User: Which surface of this Rhodospirillales anti-sigma factor antagonist does the nanobody cover?

Target: MEKRGIQYRLADDGDHLTVALEGRLDFAAERQFQELLADLVVSRKRRVTFDLSGLSHIDSVGLGLLYIAREDLGKVNIALALLRPRETVLRMLELTETTKIFAITR

Starting nanobody: EVQLVESGGGLVQPGGSLRLSCAASGYFGLIRAMGWYRQAPGKGREFVAAITRSGITDYADSVKGRFTISRDNSKNTVYLQMNSLRAEDTAVYYCAANLGYYSSPDYWGQGTQVTVSS

This is the structural model for those sequences.
């Protein structure tokens, strides 16, 4: 049964934090994502990677959340990268030219 | 207004252990991060360790592998387990809290003395 919103797991490698996102990045995920982002802003990490390989869906709200994350983390000098967007998520990032804004690894 | 109260400091021999606690009290919103700084005689205050509400941690290189920070969100309390203590760890240890409005801590405790001596 697919959960509403997102789930995430953290992999902490000292200076680099990987956040594995699973599920859907849409309006239902907004509160949980913004709570995560607030923690990332004060985390003292130098680099954060959102692993999107478990993400099944993203819409315009989800894209806005990614842009907010890039802006907020940038203000505190935390580099943000995206990792392994799949299928419809990858296509959404390409269609909206988001791939030109973020550092993305396939 | 937030008040931070440290406890657990003391005198310990090299190689020993201590556990510091810091409880936040008063009316406050959400504390996004709590942590520890220290100040040795004649030196500036330096970062030791911090932990976010969700459990993301950071440590100064000088304490990695020896110190462990943890947090009990239900009690707004942060702990610092200090193992394998060295003379160089002697300092006043300050608890700090970050509400998330600024990149630096918003509140500081009054400090607890840790002395590592033979």
């Amino acid at each position: 049964m697919e959960k509403r919103g997102i789930q995430y797991r953290l992999a902490d490698d000292g200076d680099h934090l990987t956040v594995a996102l699973e599920g859907r990045l849409d309006f239902a995920a907004e509160r949980q994502f913004q709570e995560l982002l607030a923690d990332l802003v004060v985390s003292r990490k130098r680099r954060v990677t959102f692993d999107l390989s478990g993400l099944s869906h993203i819409d315009s709200v989800g894209l806005g959340l990614l842009y907010i994350a890039r802006e907020d983390l940038g203000k505190v000098n935390i580099a943000l990268a995206l990792l392994r967007p799949r299928e419809t998520v990858l296509r959404m990032l390409e269609l909206t030219e988001t791939t030109k804004i973020f550092a993305i690894t396939r | 207004e937030v008040q931070l109260v440290e406890s657990g400091g003391g005198l310990v021999q090299p190689g020993g252990s201590l556990r510091l606690s810091c409880a936040a009290s008063g009316y406050f919103g959400l504390i996004r991060a709590m942590g520890w700084y220290r100040q040795a005689p004649g030196k500036g205050r330096e970062f030791v360790a911090a932990i976010t509400r969700s459990g993301i941690t950071d440590y100064a290189d000088s304490v990695k592998g020896r110190f462990t920070i943890s947090r009990d969100n239900s009690k707004n309390t942060v702990y610092l387990q200090m193992n394998s203590l060295r003379a160089e760890d002697t300092a006043v240890y300050y608890c700090a809290a970050n509400l998330g409005y600024y990149s630096s801590p918003d509140y500081w405790g009054q400090g607890t003395q840790v002395t590592v001596s033979s």

Model: It covers a target helix bearing acidic Glu35 and Asp39 and nonpolar Ala38 and Val42, the following loop from Ser43 to Lys45, and the strand residues Leu10 and Leu17. Numbering is sequential along each chain, not by an antibody scheme. Every structure and effect on binding described here comes from computation rather than experiment.

User: What happens with aspartate in place of Ala50, in the binder's CDR2?

Model: Predicted binding is greatly reduced. Ala50 only grazes the target's Arg44, and although aspartate could in principle pair with arginine, the mutant cannot be placed reliably on the target. There may be too little room here for a charged group.

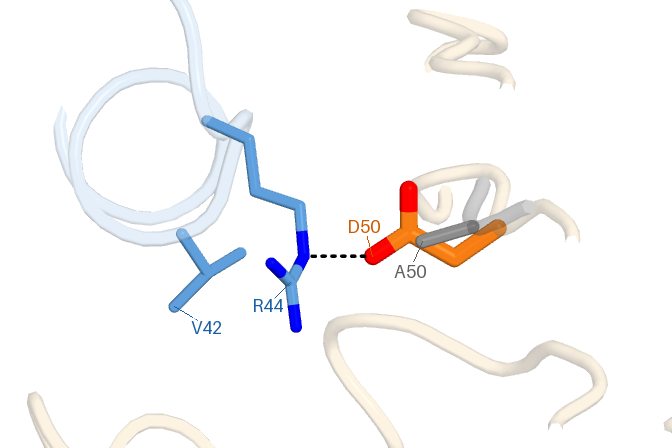
Aspartate in place of Ala50, with the old side chain gray, the new one orange, and target residues Val42 and Arg44 blue. Each close-up shows one of several predicted models, with close polar atoms joined by dashes; a bond that most other predictions lack is treated as absent in the text.

User: What about arginine in place of Tyr101 together with aspartate in place of Tyr102, in CDR3?

Model: The pair is computed to be favorable, making this mutant the current lead. Neither tyrosine has a lasting contact with the target, nor does Arg101, and Asp102 just brushes the target's Val42. These contacts don't explain the gain, and neither substitution can be credited alone.

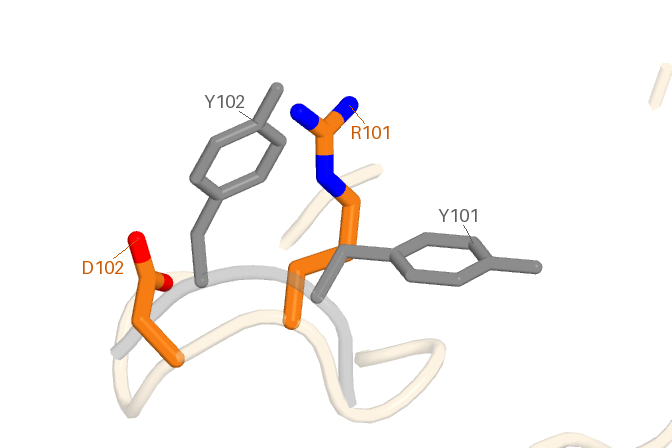
Arginine in place of Tyr101 and aspartate in place of Tyr102, with no target residue near enough to draw.

User: Building on that, what does valine in place of Ser103 do?

Model: Predicted binding is essentially unchanged, so serine stays. Neither side chain engages the target consistently from this CDR3 position. The binder's Thr57 gains hydrogen bonding to the target's Asp12, without evident benefit.

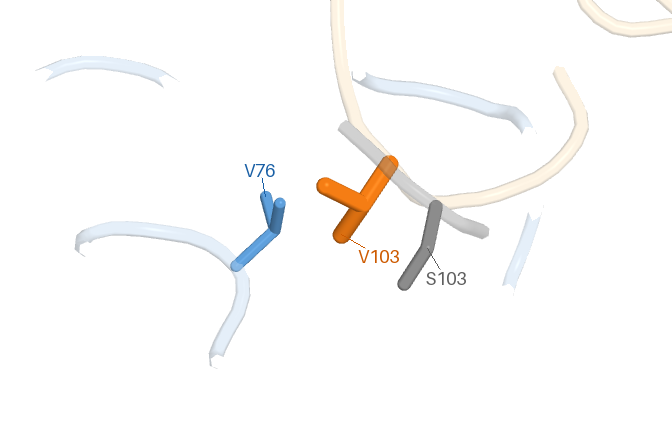
Valine in place of Ser103, shown with the target's Val76.

User: And lysine in place of Ala33, in CDR1?

Model: Predicted binding is reduced relative to the current lead. Alanine rests against the target's Val42, and lysine keeps that contact while hydrogen bonding to the valine's backbone. Neighboring contacts shift, however: the binder's Arg53 and Ile56 gain interactions with the target helix, but its Thr52 loses packing on the target's Val42 and Ser43, and Ile56 leaves the target's Lys45. The longer side chain probably disturbs how CDR2 sits.

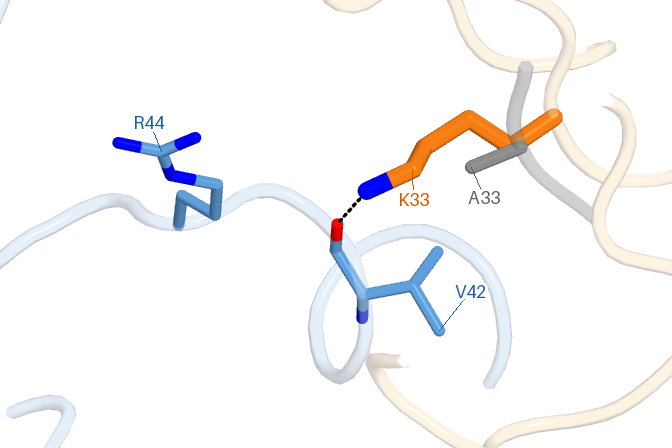
Lysine in place of Ala33, with the target's Val42 and Arg44.

User: Next door in CDR1, how does isoleucine in place of Arg32 fare?

Model: It is computed to be strongly unfavorable. Arg32 forms salt bridges with the target's Glu35 and Asp39 while lying against Ala38 and Val42 on the same helix. Isoleucine preserves that packing but cannot pair with the acids, which suggests that the charge matters. The binder's Thr52 also loses contact with the target's Ser43.

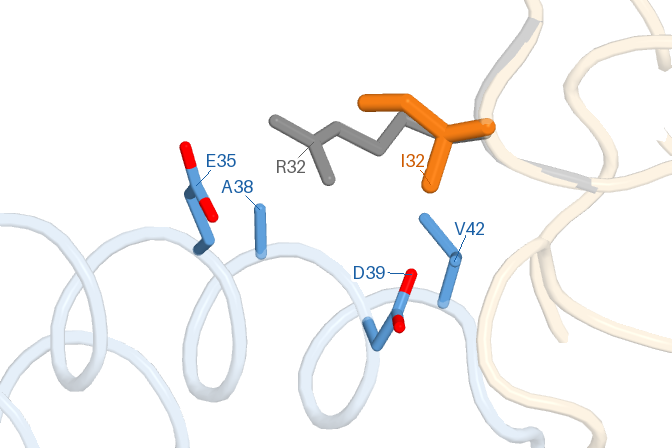
Isoleucine in place of Arg32, with target residues Glu35, Ala38, Asp39 and Val42.

User: Suppose the binder has glutamate in place of Arg32 and tryptophan in place of Ser54, in CDR2?

Model: Predicted binding is sharply reduced, and no dependable bound arrangement emerges. Both original residues hold the target's Asp39, Arg32 by a salt bridge and Ser54 by hydrogen bonds. Glutamate may be repelled by the acidic helix and tryptophan may crowd it, but their effects can't be separated.

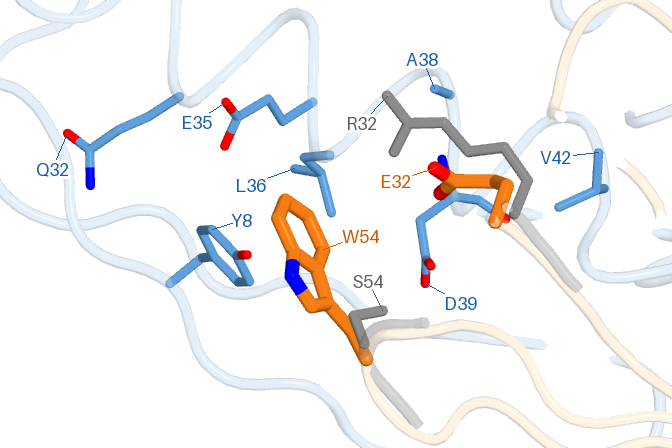
Glutamate in place of Arg32 and tryptophan in place of Ser54, with target residues including Glu35, Ala38, Asp39 and Val42.

User: What comes of aspartate in place of Ser104, in CDR3?

Model: It leaves predicted binding about the same and isn't carried forward. Neither residue has a steady partner on the target, so the added charge presumably has little to act on.

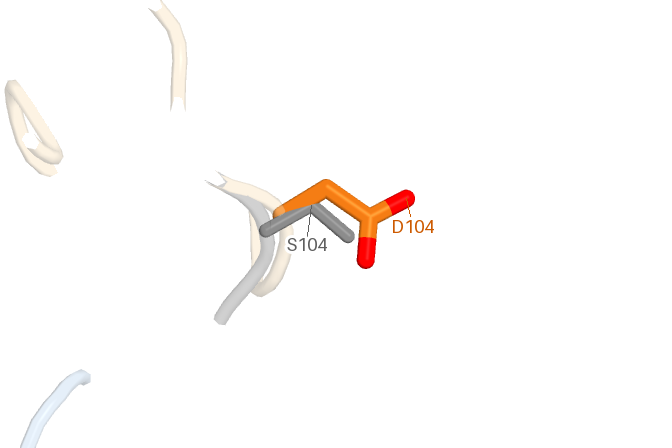
Aspartate in place of Ser104, with no target residue within drawing range.

User: How about glutamine in place of Ile56, in CDR2?

Model: This substitution is computed to be highly unfavorable. Ile56 nestles against the target's Leu10, Leu17, Ser43 and Lys45, whereas the mutant's position on the target is uncertain. A polar amide is likely a poor replacement for a hydrocarbon beside those leucines.

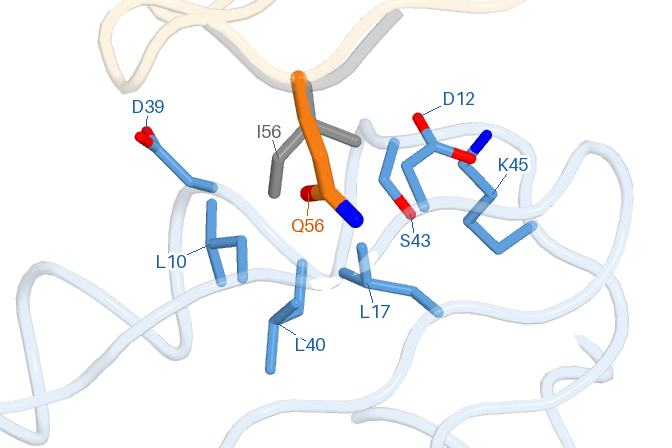
Glutamine in place of Ile56, overlaid on the earlier design's pose, with target residues including Leu10, Leu17, Ser43 and Lys45.

User: What does phenylalanine in place of Asn98 do in CDR3?

Model: Predicted binding is much reduced. Asparagine lightly touches the target's Val42, while phenylalanine finds no stable contact. The ring could suit valine chemically, so the trouble may be its size or shape.

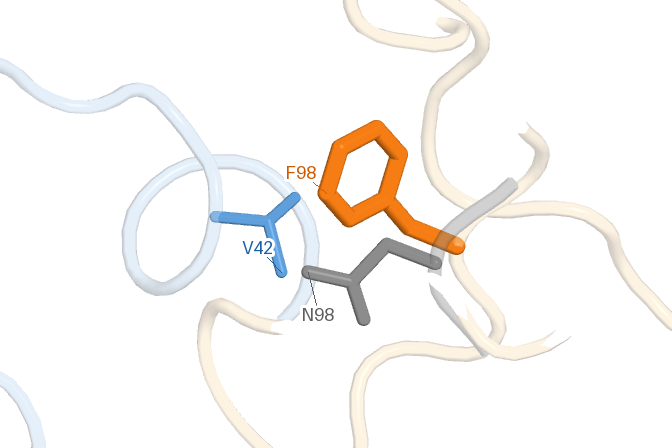
Phenylalanine in place of Asn98, with the target's Val42.

User: And a mutant with leucine in place of Arg32 plus tyrosine in place of Arg53, in CDR2?

Model: Together they are computed to be very unfavorable, with no trustworthy model of the complex. Leucine cannot make Arg32's salt bridges to the target's Glu35 and Asp39, while Arg53 only skims that aspartate in the current lead. The earlier isoleucine mutant makes losing Arg32 a plausible cause, though this pair alone can't establish that.

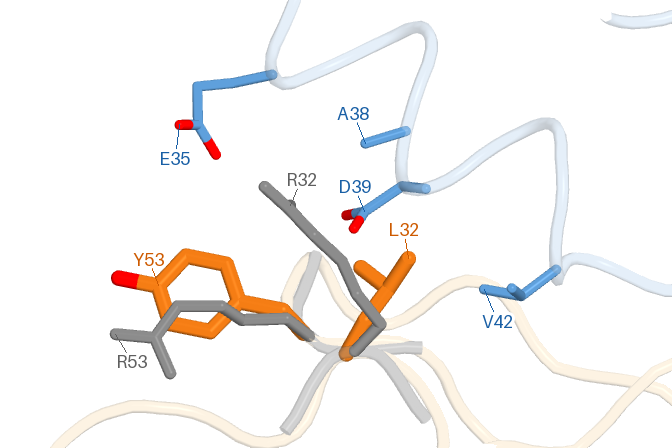
Leucine in place of Arg32 and tyrosine in place of Arg53, overlaid on the earlier design's pose, with the target's Glu35, Ala38, Asp39 and Val42.

User: What is the effect of glutamine in place of Asn98?

Model: Predicted binding is reduced. Glutamine packs against the target's Val42, which asparagine hardly reaches, and the binder's Arg101 picks up the target's Ala38 and a salt bridge to its Asp72. However, the binder's Arg32 loses its salt bridge to the target's Asp39, which may outweigh those gains.

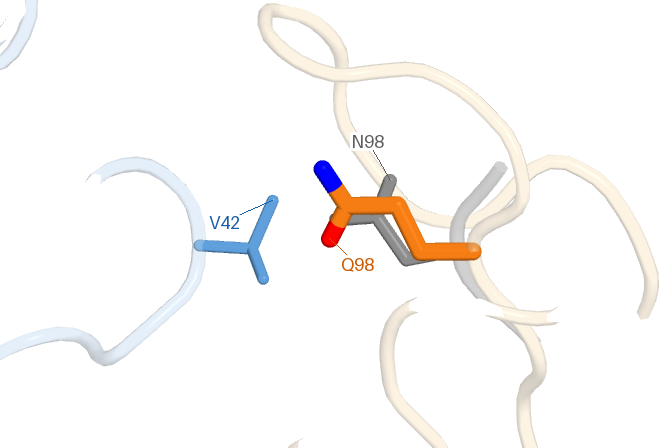
Glutamine in place of Asn98, shown with the target's Val42.

User: Back in CDR2, what about lysine in place of Thr52?

Model: Predicted binding is reduced by a wide margin. Threonine fits against the target's Asp39, Val42 and Ser43, and with lysine no convincing docked position is found. Despite the nearby acid, the space seems too tight for a long side chain.

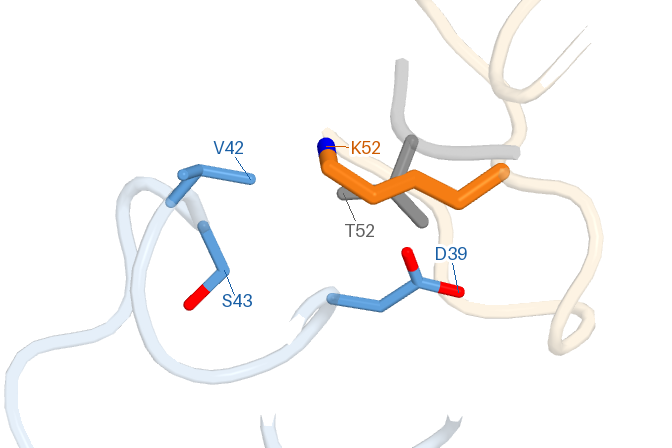
Lysine in place of Thr52, with target residues Asp39, Val42 and Ser43.

User: How does asparagine in place of Arg32 compare with the current lead?

Model: It is computed to be unfavorable. Asparagine retains packing on the target's Val42 but gives up its Ala38 and the salt bridges, and the binder's Ile56 loses the target's Lys45. Polarity alone apparently can't replace arginine's reach and charge.

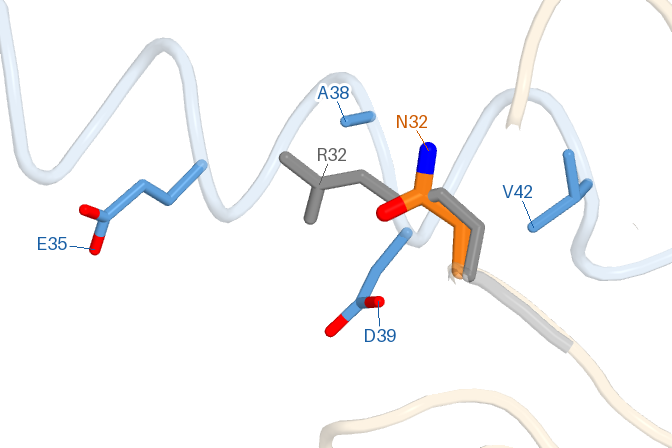
Asparagine in place of Arg32, with the target's Glu35, Ala38, Asp39 and Val42.

User: What if CDR2 has glycine in place of Ile56 and asparagine in place of Asp58?

Model: Predicted binding is severely reduced, and the mutant has no well-defined placement. Glycine removes the side chain that covers the target's Leu10 and Leu17, while asparagine removes the charge that pairs Asp58 with the target's Arg44. Either loss, or both, could be responsible.

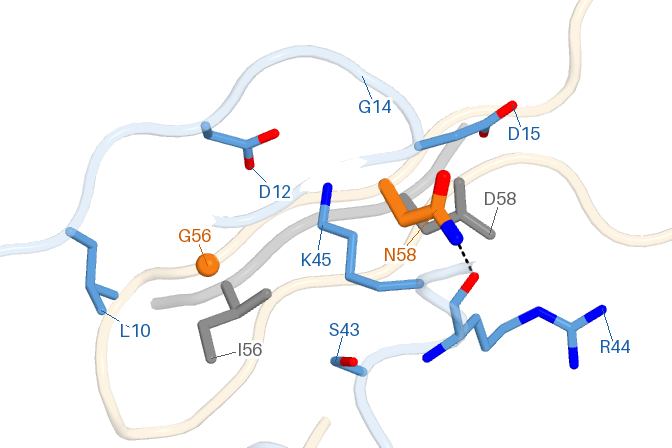
Glycine in place of Ile56 and asparagine in place of Asp58, with target residues including Leu10, Asp15, Arg44 and Lys45.

User: And tyrosine in place of Arg53 by itself?

Model: Predicted binding is improved, and this mutant becomes the current lead. Tyrosine, like arginine, merely grazes the target's Asp39. The gains appear nearby: the binder's Thr52 hydrogen bonds to that aspartate, and its Arg32 packs against it and hydrogen bonds to the backbone of the target's Glu35. Tyrosine may help its neighbors settle onto the helix. This also points to leucine at position 32 as the problem in the earlier pair.

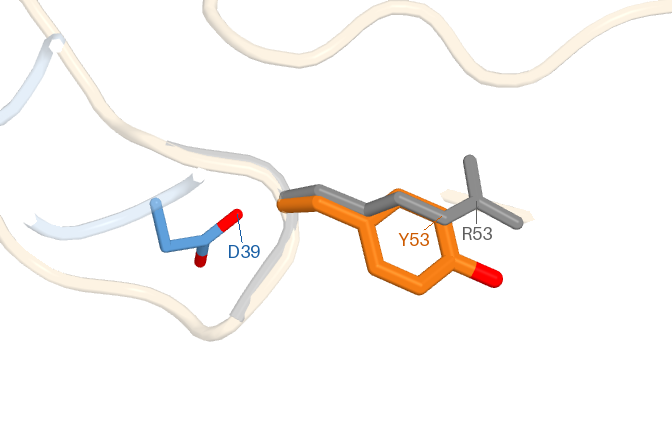
Tyrosine in place of Arg53, with the target's Asp39.

User: What follows from phenylalanine in place of Ala33?

Model: The substitution is computed to be unfavorable. The ring keeps alanine's contact with the target's Val42 and extends to its Arg44, while the binder's Ile56 and Ser103 gain packing on the target's Asp39 and Val42, respectively. Added contacts don't explain the decline, but taken with the lysine mutant, it suggests that this position prefers a small residue.

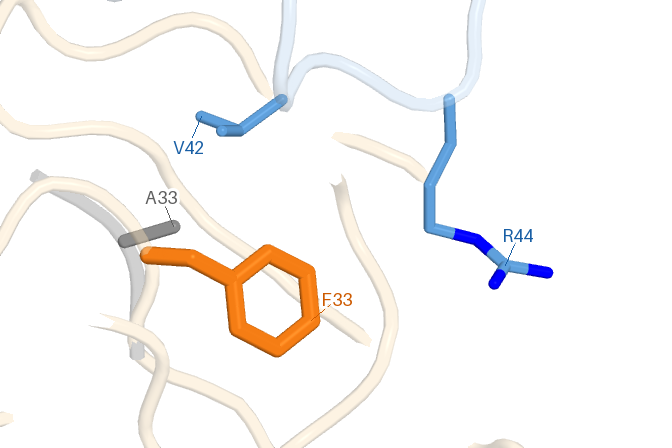
Phenylalanine in place of Ala33, with target residues Val42 and Arg44.

User: How does valine in place of Asn98 turn out?

Model: It is computed to be favorable and joins the current lead. A glancing touch on the target's Val42 becomes real packing, and the binder's Ser103 now rests on that residue too. Given the phenylalanine and glutamine mutants, the position seems to suit a side chain that is both compact and nonpolar.

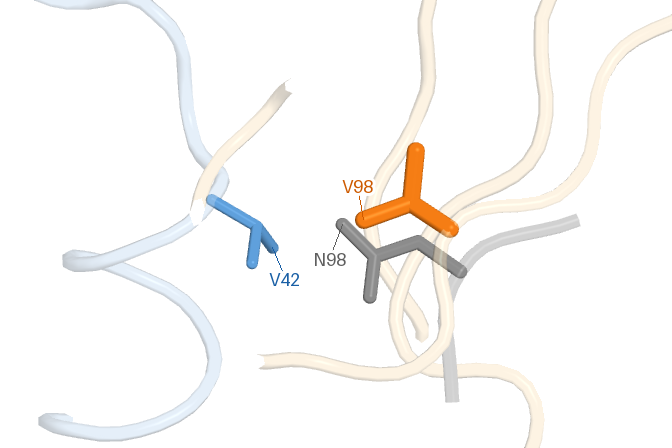
Valine in place of Asn98, with the target's Val42.

User: What about arginine in place of Gly55 in CDR2, with tyrosine in place of Gly100 in CDR3?

Model: With both, predicted binding is reduced. Gly55 brushes the target's Asp39, but arginine there finds no regular partner. Gly100 skims the target's Val41 and Val42, and tyrosine keeps only the latter touch. Either loop may need glycine's flexibility, though the pair doesn't reveal which.

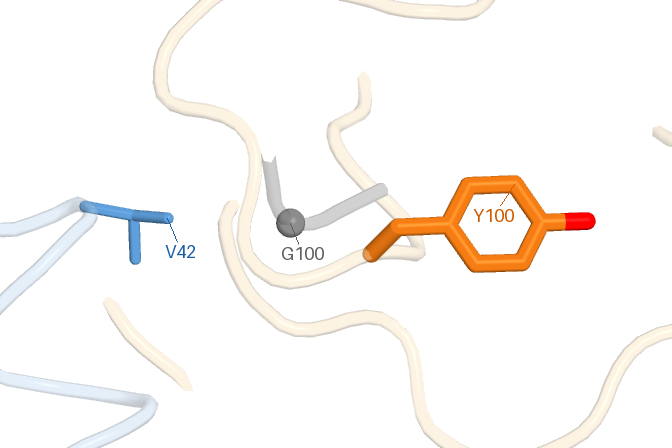
Tyrosine in place of Gly100, with the target's Val42.

User: Which design is best overall?

Model: It is the one with tyrosine in place of Arg53, valine in place of Asn98, arginine in place of Tyr101 and aspartate in place of Tyr102. Its predicted binding is greatly improved over the start, and its interface is modelled with confidence.

Its sequence is: EVQLVESGGGLVQPGGSLRLSCAASGYFGLIRAMGWYRQAPGKGREFVAAITYSGITDYADSVKGRFTISRDNSKNTVYLQMNSLRAEDTAVYYCAAVLGRDSSPDYWGQGTQVTVSS

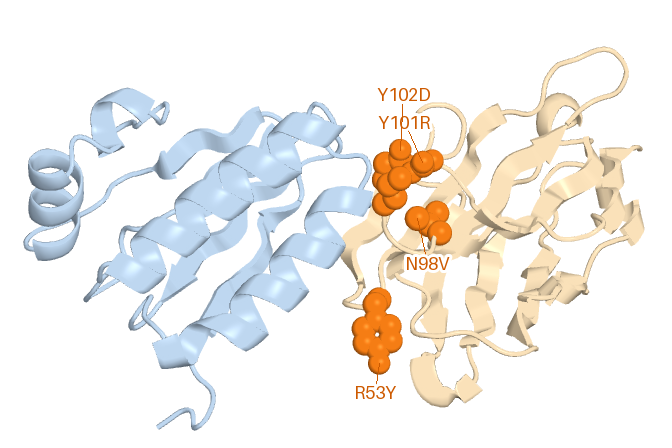
The whole final complex, with the target pale blue, the binder pale orange, and side chains that differ from the start as orange spheres.

User: So what does this target want from a binder?

Model: The predictions favor a long, positive side chain at binder position 32, where arginine spans the target's Glu35 and Asp39, and a hydrophobic one at 56, where isoleucine covers the target's Leu10 and Leu17. Around the target's Val42 they favor compact binder residues: Ala33, Thr52 and Val98, with Ala50 kept small and neutral nearby. Tyrosine is preferred to arginine at 53, apparently indirectly, and Arg101 with Asp102 is favored as a pair for unclear reasons.

The binder's Ser54 hydrogen bonds to the target's Asp39, its Phe47 and Asp58 hold the target's Arg44, and its Thr57 makes a backbone hydrogen bond to the target's Lys45. These look worth keeping, although no mutant isolates them. The predictions argue against removing the positive charge at 32, making 56 polar, putting an acid at 50, or placing long or bulky side chains at 33, 52 or 98, even when they add contacts.